# Swapping side chains on a minibinder for an F420-dependent oxidoreductase

Our target is a TIGR03667 family PPOX class F420-dependent oxidoreductase from an unclassified Chloroflexota bacterium. The site spans several strands and their neighboring loops and helices, mixing aromatic, aliphatic and charged side chains.

Here is the target sequence, possibly one domain of the protein: MIFNPEDEQGAHALRRLIDDRIAWLTTVTPSGQPQSTPIWFLWADGEILIYSDHRALRNRNIAANPRVSLHLDDDGEGGDIVVVQGEARIDPGQPPVPANAPYLAKYGQWIDAELGGPDKMAETYSVAIVIKPTRGTAFPG

And here is our starting binder, 75 residues long: RFELRMDPSMSREEREQSLAELFNAFVTGSISDSELLSLAQEFIAFFEDGPDDLALVAPDFDPIASARIRRILSQ

This is the structural model for those sequences.
Amino acid sequence: MIFNPEDEQGAHALRRLIDDRIAWLTTVTPSGQPQSTPIWFLWADGEILIYSDHRALRNRNIAANPRVSLHLDDDGEGGDIVVVQGEARIDPGQPPVPANAPYLAKYGQWIDAELGGPDKMAETYSVAIVIKPTRGTAFPG
Amino acid sequence: RFELRMDPSMSREEREQSLAELFNAFVTGSISDSELLSLAQEFIAFFEDGPDDLALVAPDFDPIASARIRRILSQ
Repeated sequence: MIFNPEDEQGAHALRRLIDDRIAWLTTVTPSGQPQSTPIWFLWADGEILIYSDHRALRNRNIAANPRVSLHLDDDGEGGDIVVVQGEARIDPGQPPVPANAPYLAKYGQWIDAELGGPDKMAETYSVAIVIKPTRGTAFPG
Repeated sequence: RFELRMDPSMSREEREQSLAELFNAFVTGSISDSELLSLAQEFIAFFEDGPDDLALVAPDFDPIASARIRRILSQ
């Protein structure tokens, strides 16, 4: 457990992991270069699920080096910090986008409005990445 | 000023990283839609006569930003 829900800062961090639309995921290339890109994510059962484009560079990075860092946007002043460090794996056992009701609850409006619906999104975003958290850091705003 | 690295000796990983940097420059607002398209076309022309190398590197941002990049590059 990387954030304690009985602690005020921990509960806040968990709420942001549930609610925030965008996170920044850092993965490392085979040659050791960190790369950070914004992603969609679902916090569920103490883990983080990401649907990734089957062609994305992050897939190769994670296969070569599972250590990742994820962070949420700050408040614009360097506060309200949430960082999750962990190990990522590609997990073909996860349901696809159309079968993941919590993911559709979180992102369905954008999927429908901008991506042509869950089935269309799943044609591209067919790789499921699961991050097992190992460390969490939170600072108040 | 954004500069796109183009050297015939670049490894595949270096080419992939250059395209990722181009996409990042677009997403962060450093270059326009037309600059993204123009630079991507120049990159493809420099390394090969067809789109196959560019097709191997997908934008790997959030799905909305990535869809926008793909739409621009398909013009």

Every structure and outcome we discuss is a computer prediction, with no laboratory measurement behind it. Each mutant carries swaps in the binder and is compared with the best design so far, which we call the template.

## Ala55Glu

Binding affinity following Ala55Glu is predicted to be higher. This position in helix 3 only grazes the target's Arg55, before and after, though an acid plausibly suits that positive neighbor. Elsewhere, the binder's Asn24 gains a hydrogen bond to the backbone of target Ser36, and its Pro59 settles against target Asp53 and Arg55, while Ala58 and Asp60 lose some packing. This mutant becomes the template.

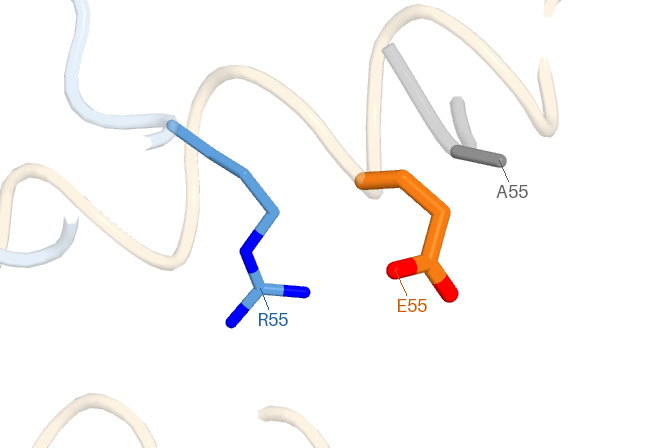
Ala55Glu beside target Arg55, with the old side chain gray, the new one orange and target residues blue. Throughout, dashed lines are the polar contacts of just the one model drawn; a bond that most other predictions lack is treated as absent in the text.

## Glu13Ser

For the Glu13Ser mutant, we'd expect weaker binding than the template's. In helix 1, glutamate hydrogen-bonds to the target's Thr29 and Ser31. Serine keeps only the Ser31 bond, probably because it is too short to reach both.

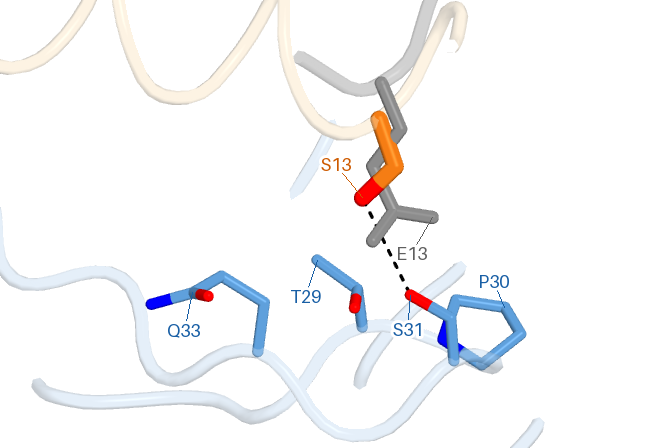
Glu13Ser with target Thr29, Pro30, Ser31 and Gln33.

## Arg70Asn

Next comes Arg70Asn, and the predicted outcome is a decline. Removing this helix 4 charge from near the target's Arg55 sounds helpful, but asparagine makes little contact, and the binder's Asn24 loses its packing against target Trp24. The local contacts don't readily explain the result.

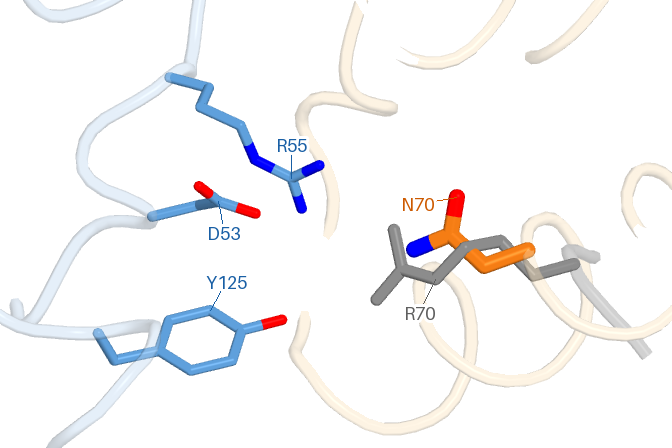
Arg70Asn with target Asp53, Arg55 and Tyr125.

## Glu13Arg and Arg70Leu

Carrying Glu13Arg and Arg70Leu, the binder is predicted to bind less readily. Arg13 gives up the hydrogen bonds to target Thr29 and Ser31 and brings positive charge near target Arg60. Leu70 merely brushes target Arg55. We can't divide the blame between the swaps.

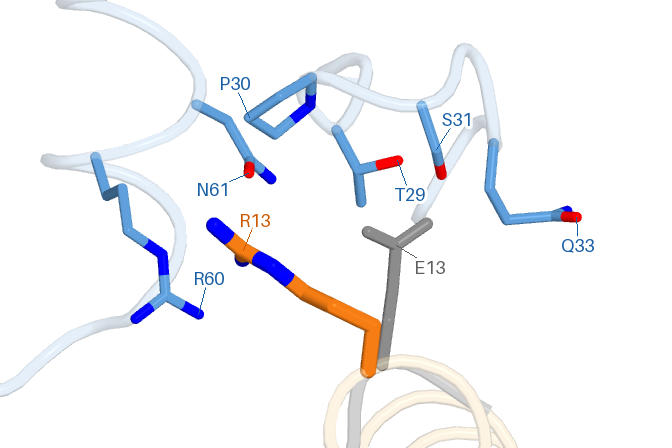
Glu13Arg with target Thr29, Ser31, Gln33 and Arg60.

## Leu56Ser

With Leu56Ser, the modelled binder holds the target less firmly. This helix 3 leucine lightly touches target Arg55 and Leu57; serine makes no lasting contact. The binder's Asp60 gains a salt bridge to target Arg58, but its Asn24 and Thr28 lose hold of target Trp24. Perhaps leucine's bulk helps position the helices.

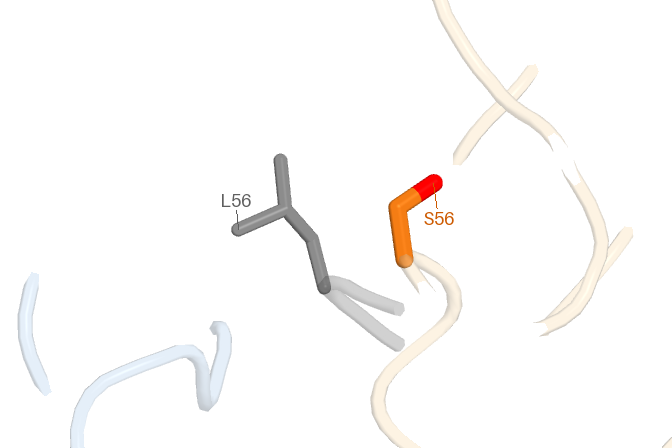
Leu56Ser, with no target residue near enough to draw.

## Glu16Asn and Asp62Pro

Predicted affinity after Glu16Asn and Asp62Pro is far lower, and the binder can't be placed reliably. In the template, Glu16 of helix 1 rests against target Leu57 and forms a salt bridge with target Arg60. The loop residue Asp62 lies against target Ile22, Ile39 and Trp40, with a backbone hydrogen bond to target Pro38. Asparagine lacks the charge and proline lacks a backbone NH, so either could be responsible.

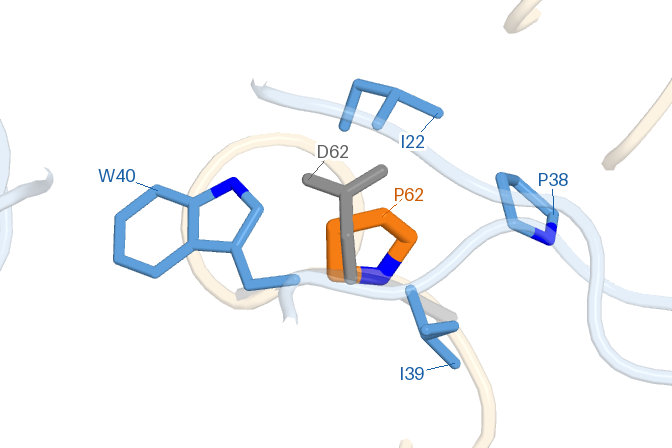
Asp62Pro with target Ile22, Pro38, Ile39 and Trp40.

## Glu55Pro

For Glu55Pro, we'd expect much weaker binding. The light touch on target Arg55 disappears, as does packing of the binder's Asn24 against target Trp24 and its Ile64 against target Leu115. Since alanine also lacks charge yet is tolerated here, proline probably distorts helix 3.

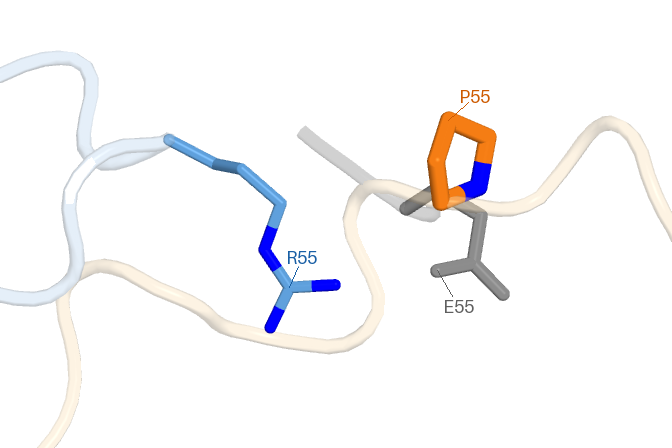
Glu55Pro beside target Arg55.

## Asp60Val

We try Asp60Val, and the predicted outcome is a steep decline, leaving the binder's position uncertain. At the end of helix 3, aspartate hydrogen-bonds through its backbone to target Thr37 and Arg58, and through its side chain to the backbone of target Leu57 and Arg58. Valine's side chain accepts no hydrogen bonds, which likely undoes this network.

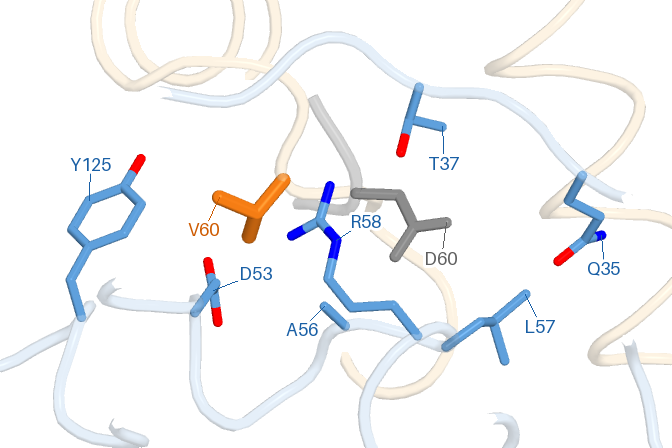
Asp60Val with target Thr37, Ala56, Leu57 and Arg58.

## Thr28Met

Carrying Thr28Met, the binder is expected to bind less readily. Threonine in helix 1 leans on target Trp24, whereas methionine finds no stable partner. The binder's Asn24 also loses target Trp24 and Ser36. New packing appears along helix 3, suggesting that the longer side chain shifts the binder.

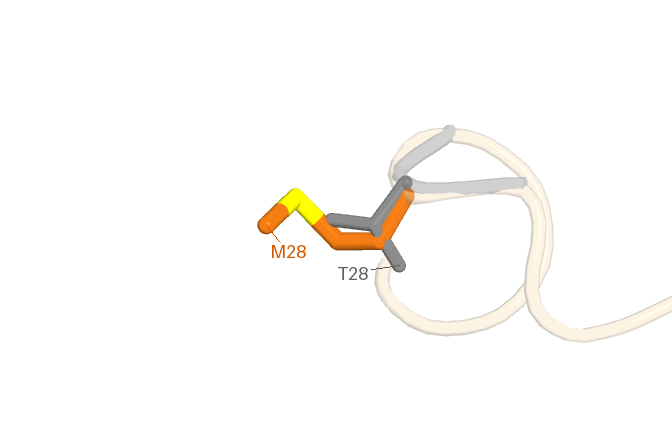
Thr28Met, with no target residue near enough to draw.

## Asn24Asp

With Asn24Asp, the predicted hold is far looser. This helix 1 asparagine sits against target Trp24 and hydrogen-bonds to the backbone of target Ser36. Aspartate does neither, plausibly because it is charged and has no side-chain donor. The binder's Thr28, Asp62 and Ile64 also lose tryptophan contacts, though its Arg70 gains a hydrogen bond to target Tyr125.

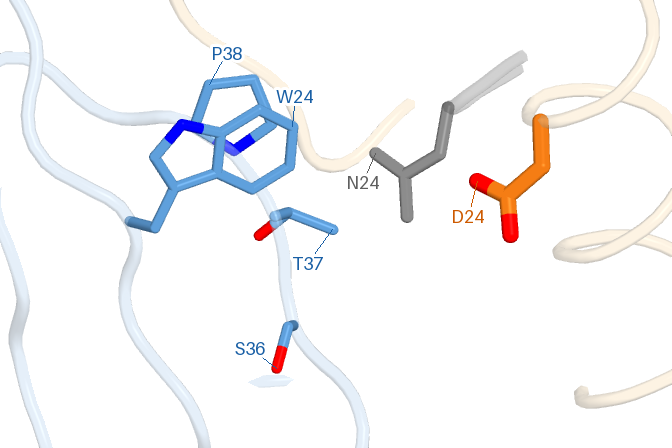
Asn24Asp with target Trp24, Ser36, Thr37 and Pro38.

## Phe61Trp

Affinity following Phe61Trp is computed to be lower. In the loop before helix 4, either ring covers target Thr37 and Pro38. But the binder's Asn24 loses its bond to target Ser36, and its Ile64 leaves target Trp110, so the larger ring may nudge the binder aside.

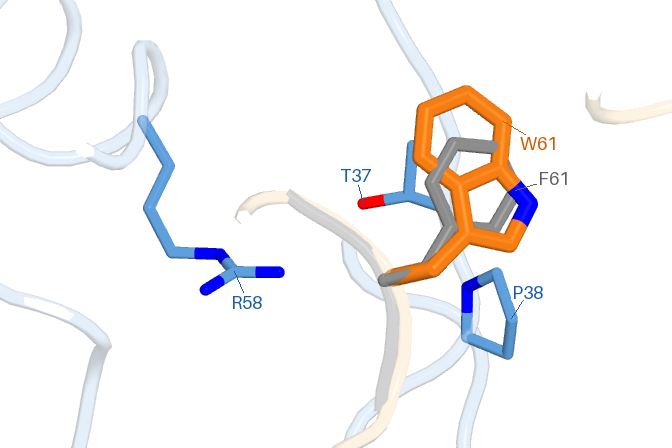
Phe61Trp with target Thr37, Pro38 and Arg58.

## Glu16Lys

For Glu16Lys, we'd expect weaker binding. The salt bridge to target Arg60 gives way to like charges side by side, a likely penalty, and the contact with target Leu57 goes too.

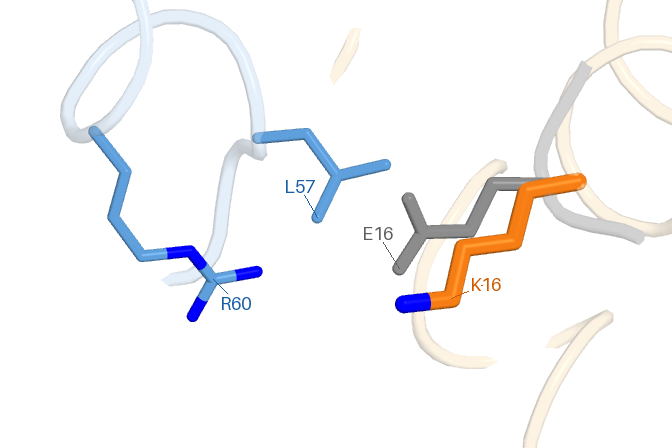
Glu16Lys with target Leu57 and Arg60.

## Phe61Leu and Pro63Ile

Now we combine Phe61Leu and Pro63Ile, and the prediction is a sharp decline, with no dependable binding arrangement. In the template, Phe61 covers target Thr37 and Pro38, while Pro63 starts helix 4 against target Trp40, Leu115 and Tyr125. Both replacements are hydrophobic, suggesting that shape matters at one or both positions.

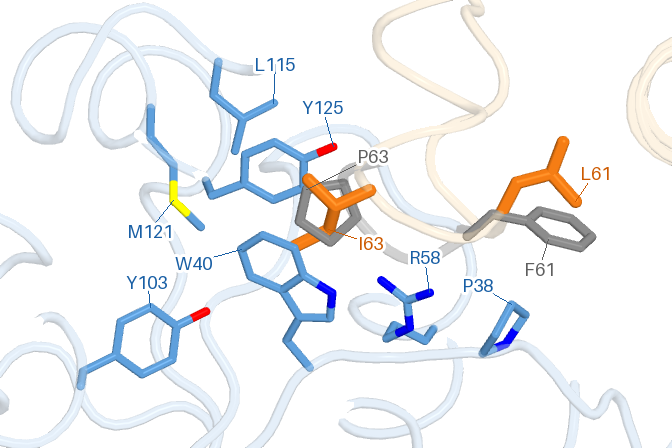
Phe61Leu and Pro63Ile with target Pro38, Trp40, Leu115 and Tyr125.

## Glu16Ile

Carrying Glu16Ile, the binder is predicted to bind far less readily, and its placement becomes doubtful. Isoleucine might suit target Leu57 but cannot pair with target Arg60. Charge alone doesn't explain why it fares worse than lysine; its branched shape may fit poorly.

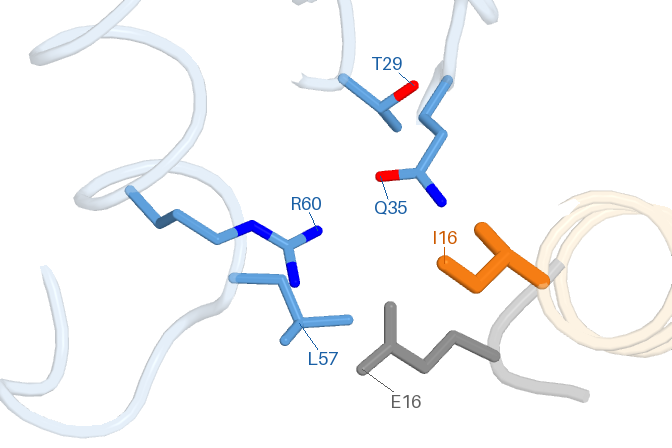
Glu16Ile overlaid on the template's pose, with target Thr29, Gln35, Leu57 and Arg60.

## Pro63Gly

With Pro63Gly, the modelled hold is much weaker, and no trustworthy complex emerges. Glycine removes the ring that nestles among target Trp40, Leu115 and Tyr125, and probably loosens the start of helix 4.

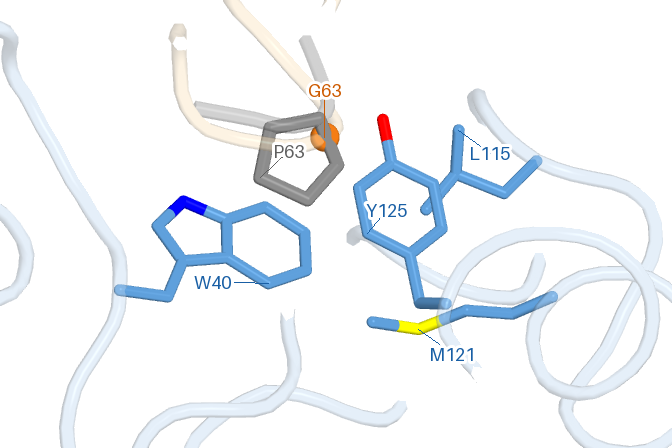
Pro63Gly with target Trp40, Leu115, Met121 and Tyr125.

## Asp60Tyr and Phe61Gln

Predicted affinity following Asp60Tyr and Phe61Gln is far lower, with the docking left unresolved. Tyrosine replaces the small acid bonded to the backbone of target Leu57 and Arg58, and polar glutamine replaces the ring over target Pro38. Either could be costly.

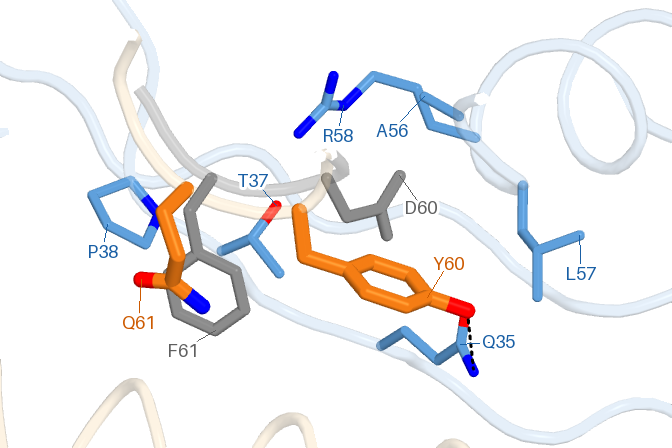
Asp60Tyr and Phe61Gln with target Thr37, Pro38, Leu57 and Arg58.

## Val27Ile and Asp60Trp

For Val27Ile with Asp60Trp, we'd expect much weaker binding, and the binder has no convincing placement. Val27 in helix 1 only skims target Trp24 and Pro38. Losing Asp60's hydrogen bonds is the likelier cause, given the valine mutant at 60, but Val27Ile is never tested alone.

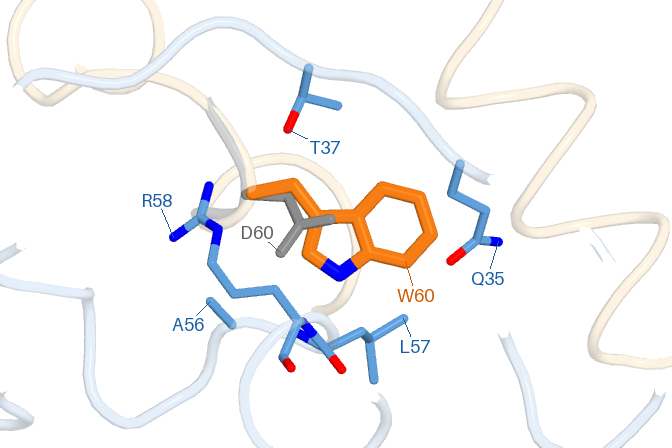
Asp60Trp with target Gln35, Thr37, Leu57 and Arg58.

## Pro59Ala

Next comes Pro59Ala, and the predicted outcome is a large improvement. Alanine meets the same target residues as proline: Asp53, Arg55 and Ala56. Around it, the binder's Glu55 and Leu56 close onto target Arg55 and its Glu16 hydrogen-bonds to target Gln35, although Thr28 leaves target Trp24. Removing proline may let helix 3 seat better. This mutant becomes the template.

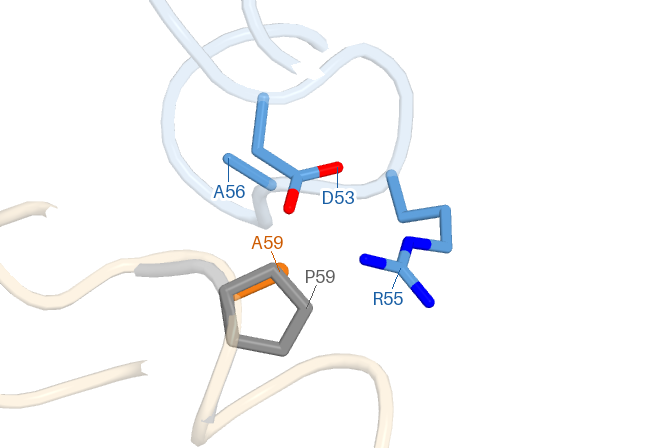
Pro59Ala with target Asp53, Arg55 and Ala56.

## Ser11Asn and Ala20Ile

Carrying Ser11Asn and Ala20Ile, the binder is predicted to bind more readily. Loop position 11 makes no consistent contact either way. In helix 1, isoleucine reaches target Gln35 and Thr37, which alanine does not. That packing is the plausible source of the gain, though neither swap is isolated. We keep both.

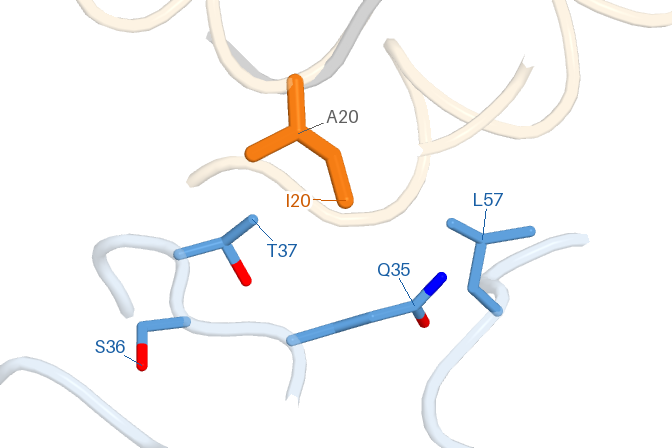
Ala20Ile with target Gln35, Ser36, Thr37 and Leu57.

## What this target wants

Our best design carries Ser11Asn, Ala20Ile, Ala55Glu and Pro59Ala. It is predicted to bind far better than the start, with a confidently modelled interface.

Here is its sequence: RFELRMDPSMNREEREQSLIELFNAFVTGSISDSELLSLAQEFIAFFEDGPDDLELVAADFDPIASARIRRILSQ

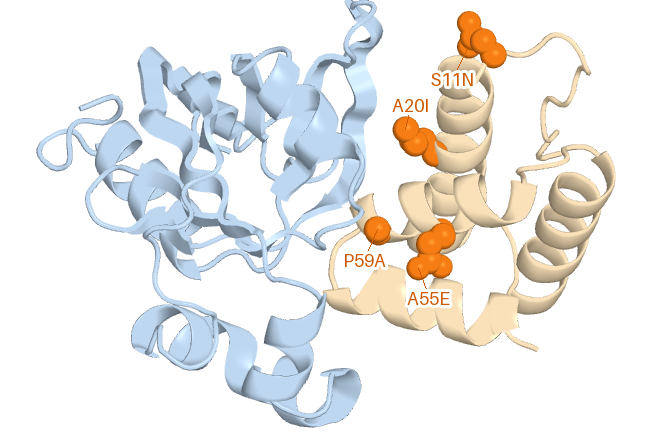
The final complex, with the target pale blue, the binder pale orange and the changed side chains as orange spheres.

The predictions favor a closely fitted core at binder positions 60 to 64. They keep Asp60 for its hydrogen bonds, Phe61 over target Thr37 and Pro38, and Asp62 for its backbone pairing with that proline. Pro63 and Ile64 supply compact hydrophobic surfaces against target Trp40 and Leu115.

In the binder's helix 1, they favor glutamates at 13 and 16, reaching target Thr29, Ser31 and Arg60. They prefer neutral asparagine at 24 beside target Trp24, threonine over methionine at 28, and probably isoleucine at 20. In helix 3, they favor alanine at 59, leucine at 56 and glutamate at 55, which ends up forming a salt bridge with target Arg55. Arg70 in helix 4, finally paired with target Asp53, is worth retaining.

They disfavor proline at binder positions 55 and 59, glycine at 63, a larger ring at 61, hydrophobic replacements for Glu16 or Asp60, and added positive charge facing target Arg60.